# A minibinder interface on a DUF2620 domain-containing protein

An exposed methionine lies amid the binding site of this target, a DUF2620 domain-containing protein from Bacillota. Leucines, alanines and a second methionine join it in a largely helical, nonpolar patch with charged residues along the rim. All structures and changes in binding described here are computed predictions that have not been tested by experiment.

The target sequence, which may represent one domain of the protein, is: MIRIVIGGQMGKDDIKKTLVKLIGDKEVDIFIKNDLDAAMAIKNGEADYYIGACETGAGGALAMATALLGSTHTVTVASPSKVLSEEEIAEEINGKGKVAFGFTINTKDTVLPILVKYLVK

The starting design is an 85-residue minibinder: QTFKELFDKYLPLYIKEAEKILKEKGEKPKKMVFVMQIDEDGNLNPVLAFSTKSGKEFLITSKIKDYKYNEDDGEPIVDLTPLFN

Backbone model:
Amino acid sequence: MIRIVIGGQMGKDDIKKTLVKLIGDKEVDIFIKNDLDAAMAIKNGEADYYIGACETGAGGALAMATALLGSTHTVTVASPSKVLSEEEIAEEINGKGKVAFGFTINTKDTVLPILVKYLVK
Amino acid sequence: QTFKELFDKYLPLYIKEAEKILKEKGEKPKKMVFVMQIDEDGNLNPVLAFSTKSGKEFLITSKIKDYKYNEDDGEPIVDLTPLFN
Repeated sequence: MIRIVIGGQMGKDDIKKTLVKLIGDKEVDIFIKNDLDAAMAIKNGEADYYIGACETGAGGALAMATALLGSTHTVTVASPSKVLSEEEIAEEINGKGKVAFGFTINTKDTVLPILVKYLVK
Repeated sequence: QTFKELFDKYLPLYIKEAEKILKEKGEKPKKMVFVMQIDEDGNLNPVLAFSTKSGKEFLITSKIKDYKYNEDDGEPIVDLTPLFN
């Protein structure tokens, strides 16, 4: 069973609702924590993936995750200045083994379908 | 430098800084975690991450250039939260 922890600064309930809709009947555990606890859930093996949003794209969604997991495990997939293509996101997941994903809340409906496609197979 | 030398050096300093931040902001701690994190260049980064009962979150970190990674050290983590309960 895939386990997704939702962290970040904002929009956690909306992210969860969107993920539930996108995932459908697949067996996925989705739970909300604050950023410190969410990053610790990844580090302790209690969650497989971290998803979080912020308002401005200055990296606020991933601050705890980067500090506790290292920058090699985190990626900002969308911000007002840059949105990674689906191919780039797939490479971060499948080629680089990224497990923590941040984005600005205004990009939620663009990035979450892509993340679900590659994280929930 | 050894893991124990770095731990003994940085943990007390980081706790003191965290206590200063909490006092200056009028905040009470909720969770506090100390991690010795290895970066992509092999440097050891001691990190103190803490949250407050009001929901604020803080990081204190440094980059240690003189540390030589020993695979037996791993990435140790210390949950300091029980010290506040």

The binder meets the target mainly through its strands. Its V33, V35, A49 and L59 cover the patch formed by target M40, M64, A67 and L68, while its K31 and E75 form salt bridges with target D37 and K43, respectively. Each mutant is made from, and compared with, the best design so far, called the baseline.

## The strands over the nonpolar patch

The first mutant is V33->Y/L59->V. Binder V33, on the first strand, rests against target M40, and L59, on the third, against target M64 and A67. The mutant is expected to be a much weaker binder and is set aside. No reliable bound arrangement emerges for it. Tyrosine may crowd the patch, or valine may fall short of it, but the two effects cannot be separated.

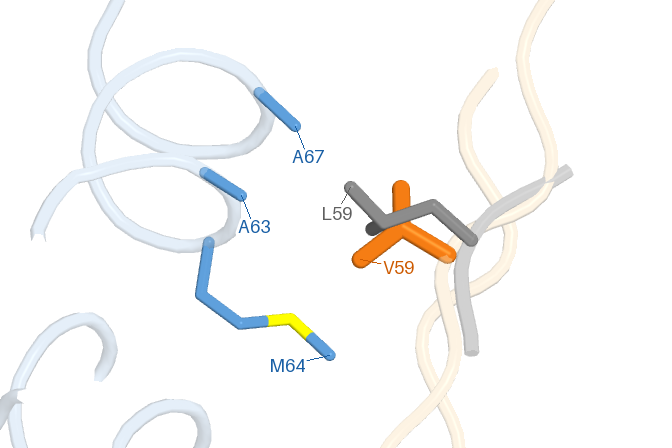
L59->V is overlaid on the baseline pose near target A63, M64 and A67, with the old side chain in gray, the new one in orange and target residues in blue. Each close-up shows one of several predicted models, with close polar atoms joined by dashes; the text counts only contacts that most of the models share.

Q37->R replaces a first-strand glutamine that only grazes target A67 through G70. It is expected to enhance affinity greatly, and it becomes the baseline. The arginine lies along target L68, L69 and G70 and donates a hydrogen bond to the L69 backbone. Backbone carbonyls exposed at the end of a helix are good partners for a guanidinium group, which probably outweighs the nearby positive charge of target K43.

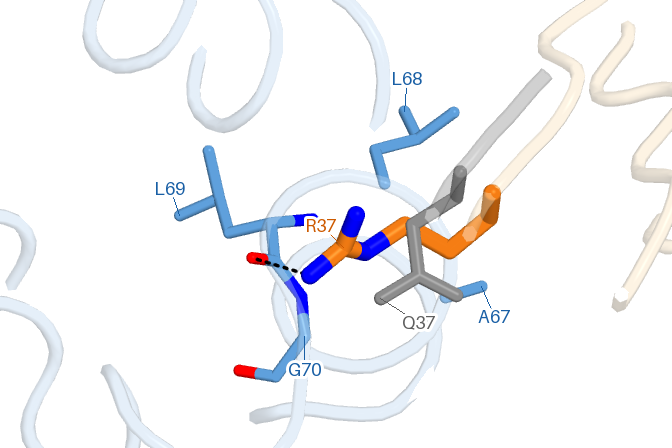
Q37->R is shown with target A67, L68, L69 and G70.

On the third strand, T61->E alters a threonine with no lasting target contact. This mutant underperforms in silico and is dropped. The glutamate just brushes target A67, and binder V35 gains contact with target K43. Placing an unpaired charge beside a nonpolar surface may be the cost.

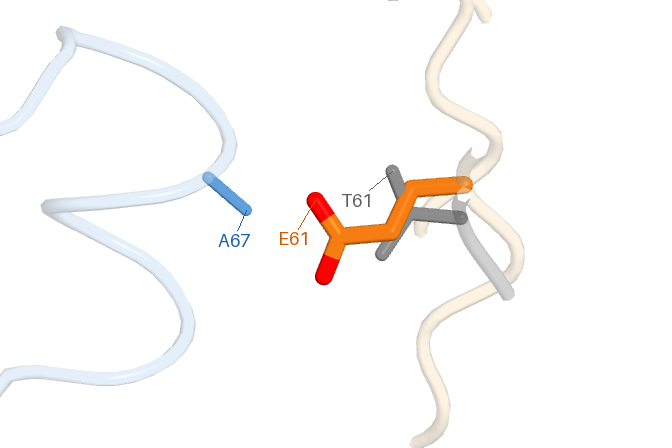
T61->E appears beside target A67.

## Both ends of the site and the fourth strand

R37->M/E57->W changes the binder arginine at target L68 to G70 together with a third-strand glutamate, which touches target N34 and D35 and hydrogen-bonds to the backbone of D35 and L36. The pair is expected to hurt badly and is not kept. The model cannot place the mutant with confidence. Neither new side chain can reproduce its predecessor's hydrogen bonding, so either or both could be responsible.

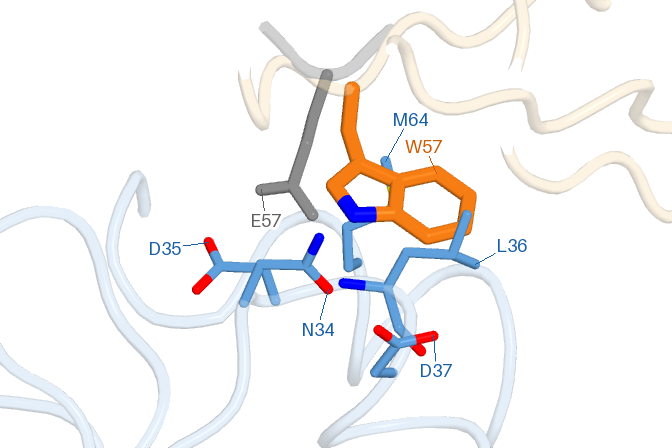
E57->W is superimposed on the baseline pose among target N34, D35, L36, D37 and M64.

In Y14->F/I77->E, the binder's helical tyrosine has no stable target partner, whereas its fourth-strand isoleucine leans on target M40 and K43. A large loss of affinity is expected, leaving the baseline unchanged. Neither new residue holds a target contact, and binder E40 leaves target T72, although R37 gains a hydrogen bond to the target L68 backbone. Lost nonpolar cover over M40 is a plausible cause, but I77->E is not tested alone.

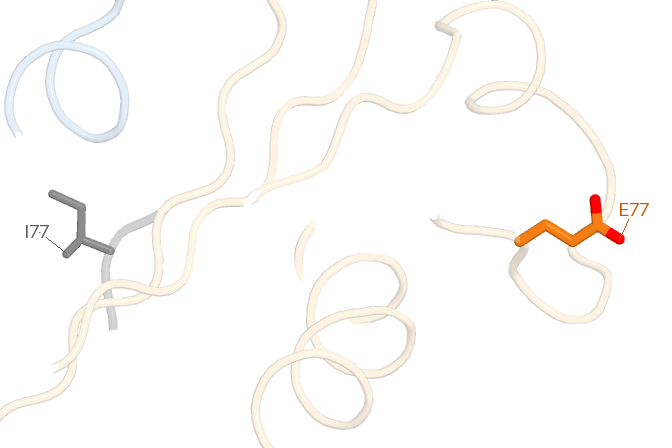
I77->E is shown with the earlier binder laid onto the new pose and no target residue near enough to draw.

K31->E reverses the charge of a first-strand lysine that touches target L36 and pairs with target D37. It underperforms severely in silico and is discarded. No convincing complex is predicted, most likely because attraction to the aspartate has turned into repulsion.

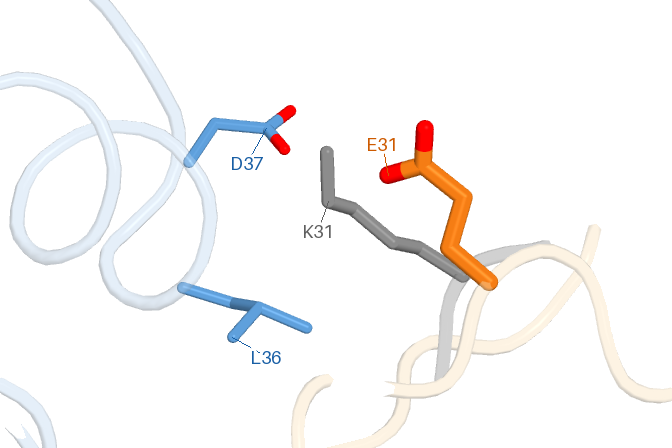
K31->E is overlaid on the baseline pose next to target L36 and D37.

K31->E/E40->R combines that reversal opposite target D37 with another in a binder loop, where E40 touches target T72. This too is expected to be a far weaker binder, and the baseline stands. Its placement remains uncertain. The arginine restores the binder's net charge without rescuing it, which suggests that the local pairing is what matters.

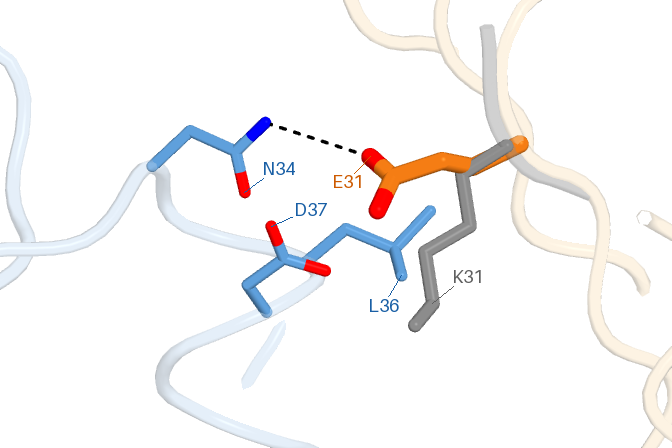
K31->E is drawn with target N34, L36 and D37.

R37->F/N70->D exchanges the arginine bonded to the target L69 backbone and a binder loop asparagine that has no regular contact. The mutations are expected to reduce affinity and are not carried forward. Phenylalanine settles against target A67 and G70, while binder D70 stays unengaged. The ring offers surface contact but no hydrogen-bond donor, a likely source of the loss, though the loop mutation may contribute.

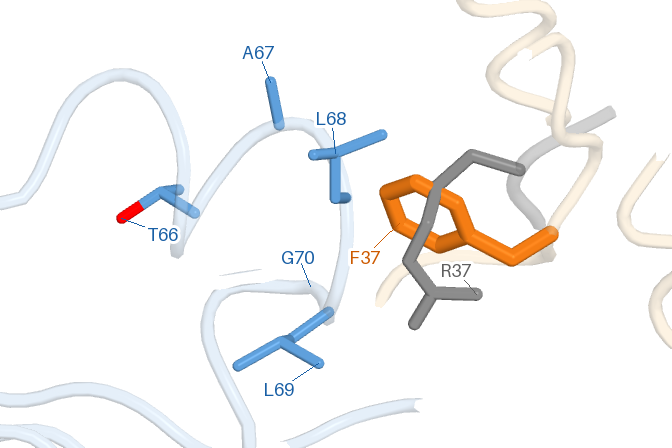
R37->F is shown along target T66 through G70.

## The central strands and the acidic rim

A49->Y/I77->Q alters the second-strand alanine that sits against target M64 and L68, along with the isoleucine at target M40 and K43. Affinity is expected to fall sharply, so neither mutation is retained. There is no trustworthy pose to inspect. Tyrosine may be too large for the alanine's space, and glutamine is a more polar partner for M40.

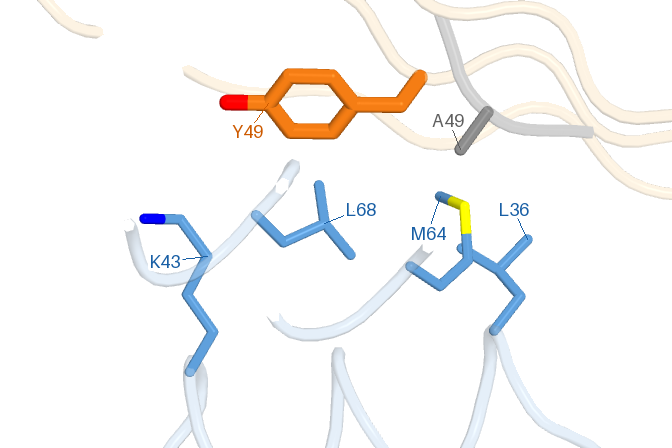
A49->Y appears among target L36, K43, M64 and L68.

K31->T puts a short, neutral side chain in place of the lysine at target L36 and D37. It is expected to hurt, and the lysine stays. Threonine still touches L36, but the salt bridge disappears, and binder A49 loses target L68. The penalty is milder than with glutamate, as would follow if removing an attraction costs less than replacing it with a repulsion.

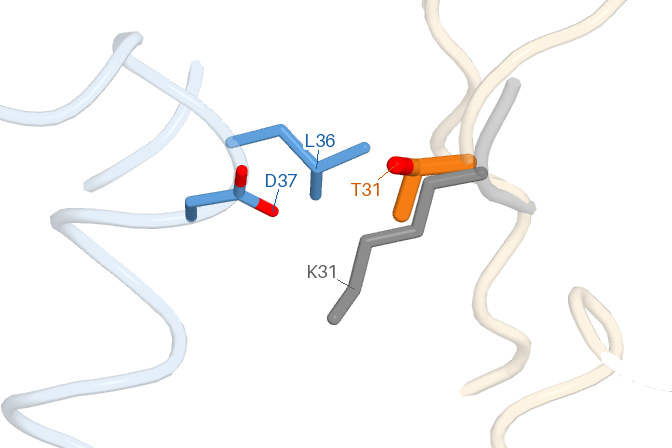
K31->T is shown with target L36 and D37.

F58->Y adds a hydroxyl to a third-strand ring in marginal contact with target M64. Predicted affinity is essentially unchanged, and the baseline keeps F58. Tyrosine skims M64 just as lightly, while binder E40 loses contact with target T72. Neither the hydroxyl nor that loop contact seems to matter much.

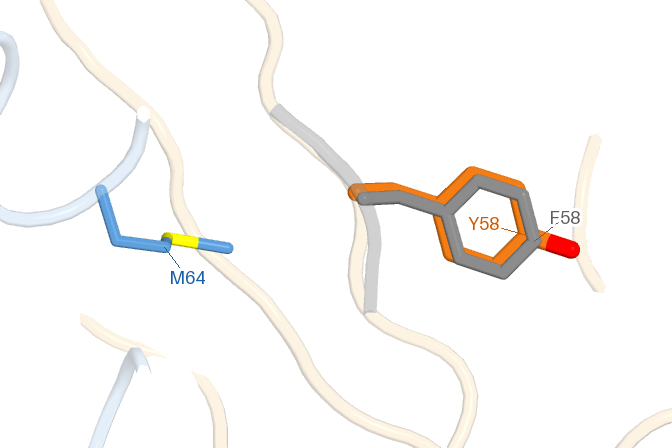
F58->Y is drawn beside target M64.

A49->Y alone enlarges the alanine facing target M64 and L68. The result is expected to be a much weaker binder and is rejected. Again no dependable complex forms in the model. Tyrosine here is therefore enough for a large predicted loss without I77->Q, probably because the binder's sheet approaches the target too closely to admit a ring.

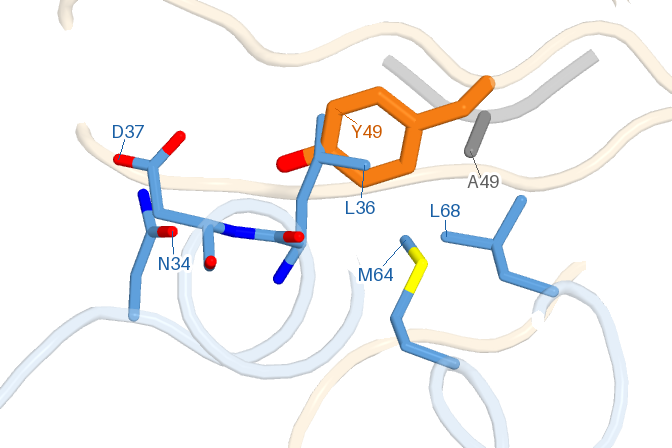
A49->Y is laid onto the baseline pose with target N34, L36, D37, M64 and L68.

F50->I/E57->H replaces a second-strand phenylalanine that lightly meets target L36 and M64, and the glutamate bonded to the backbone of target D35 and L36. The mutant underperforms by a wide margin in silico and is dropped. Isoleucine grazes only L36, and histidine touches target D35 and M64 without the hydrogen bonds. Binder A49 shifts from target M64 and L68 to L36. A carboxylate suits the free backbone NH groups at the start of a helix, which may explain why both mutants lacking E57 fare poorly despite removing a like charge near target D35. Neither isolates that position, however.

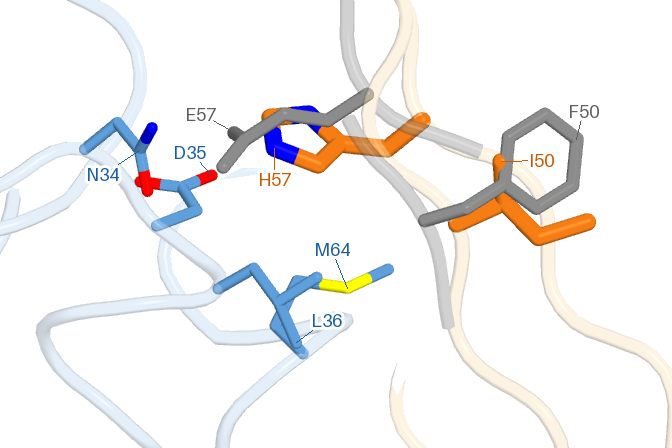
E57->H and F50->I are shown with target N34, D35, L36 and M64.

## The first strand and the interface margins

V33->I/P76->M lengthens the valine at target M40 and replaces a fourth-strand proline that has no persistent contact. The pair is expected to enhance affinity and joins R37 in the baseline. Isoleucine reaches both target M40 and L68, whereas binder M76 makes no steady contact. Binder R37 gains a hydrogen bond to the target L68 backbone, A49 picks up target L36, and I77 loses target M40. One extra carbon may fill a gap that could not take tyrosine, although removing proline could also steady the strand.

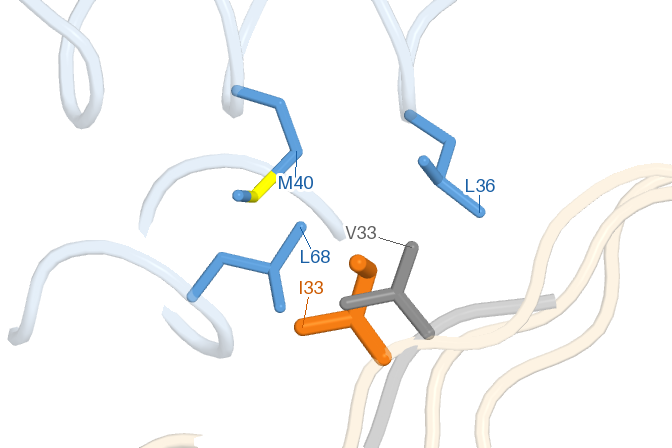
V33->I appears with target L36, M40 and L68.

R37->K keeps the charge of the arginine, which now hydrogen-bonds to the backbone of target A67 and L68 and touches L69 and G70. The mutation is expected to reduce affinity drastically, so arginine remains. The model finds no well-defined binding mode. Charge alone appears insufficient, perhaps because lysine lacks the reach and the broad, flat donor group needed to span neighboring carbonyls.

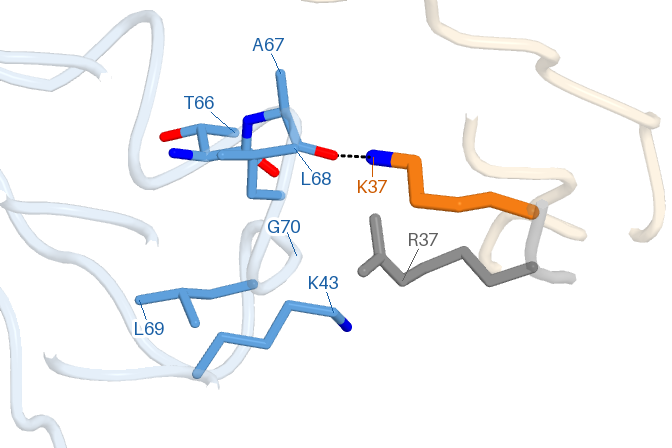
R37->K is drawn with target K43 and T66 through G70.

K56->S shortens a third-strand lysine that has no consistent target contact. It is expected neither to help nor to hurt and is not adopted. Serine is equally unengaged, consistent with a position outside the working interface.

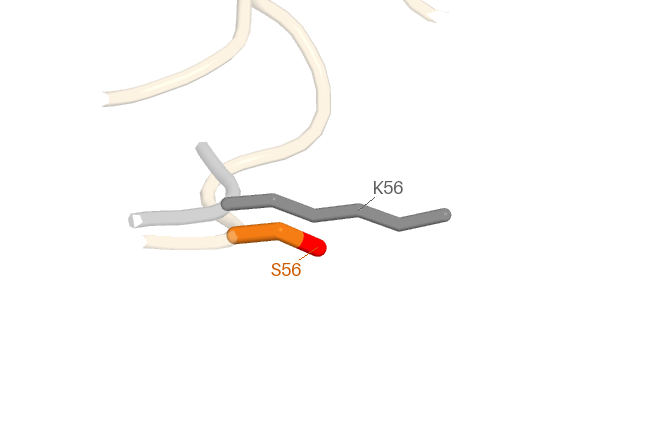
K56->S is shown with no target residue close enough to draw.

## The interface as a whole

The best design carries V33->I/Q37->R/P76->M. Its interface is modeled with confidence, and it is expected to be a much stronger binder than the starting design.

Its sequence is: QTFKELFDKYLPLYIKEAEKILKEKGEKPKKMIFVMRIDEDGNLNPVLAFSTKSGKEFLITSKIKDYKYNEDDGEMIVDLTPLFN

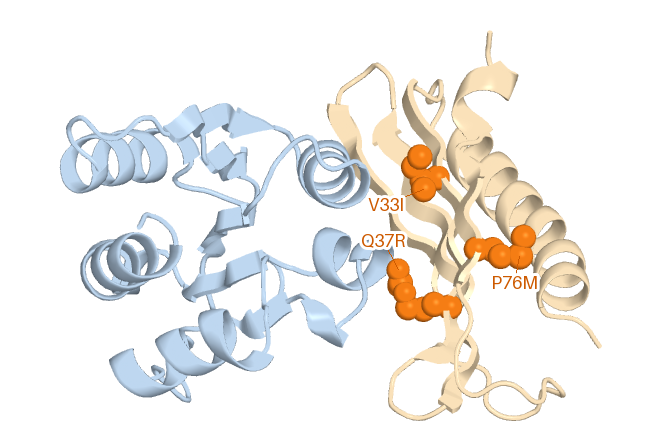
The whole complex is shown with the target in pale blue, the binder in pale orange and the side chains changed by V33->I/Q37->R/P76->M as orange spheres.

The predictions favor a closely fitted aliphatic center. Binder I33, V35, V47, A49 and L59 together cover target L36, M40, A63, M64, A67 and L68, with a small side chain preferred at position 49. Around this center they favor arginine at binder position 37 for the backbone at the helix end, and lysine at 31 for target D37. Glutamate at 57 and isoleucine at 33 and 77 also appear suitable, though that evidence comes from paired mutations. Binder E75 keeps its salt bridge with target K43 but is never varied.

The clearest things to avoid in the binder are tyrosine at 49, an acidic or short neutral residue at 31, lysine as a stand-in for arginine at 37, and, less severely, glutamate at 61 beside the nonpolar patch.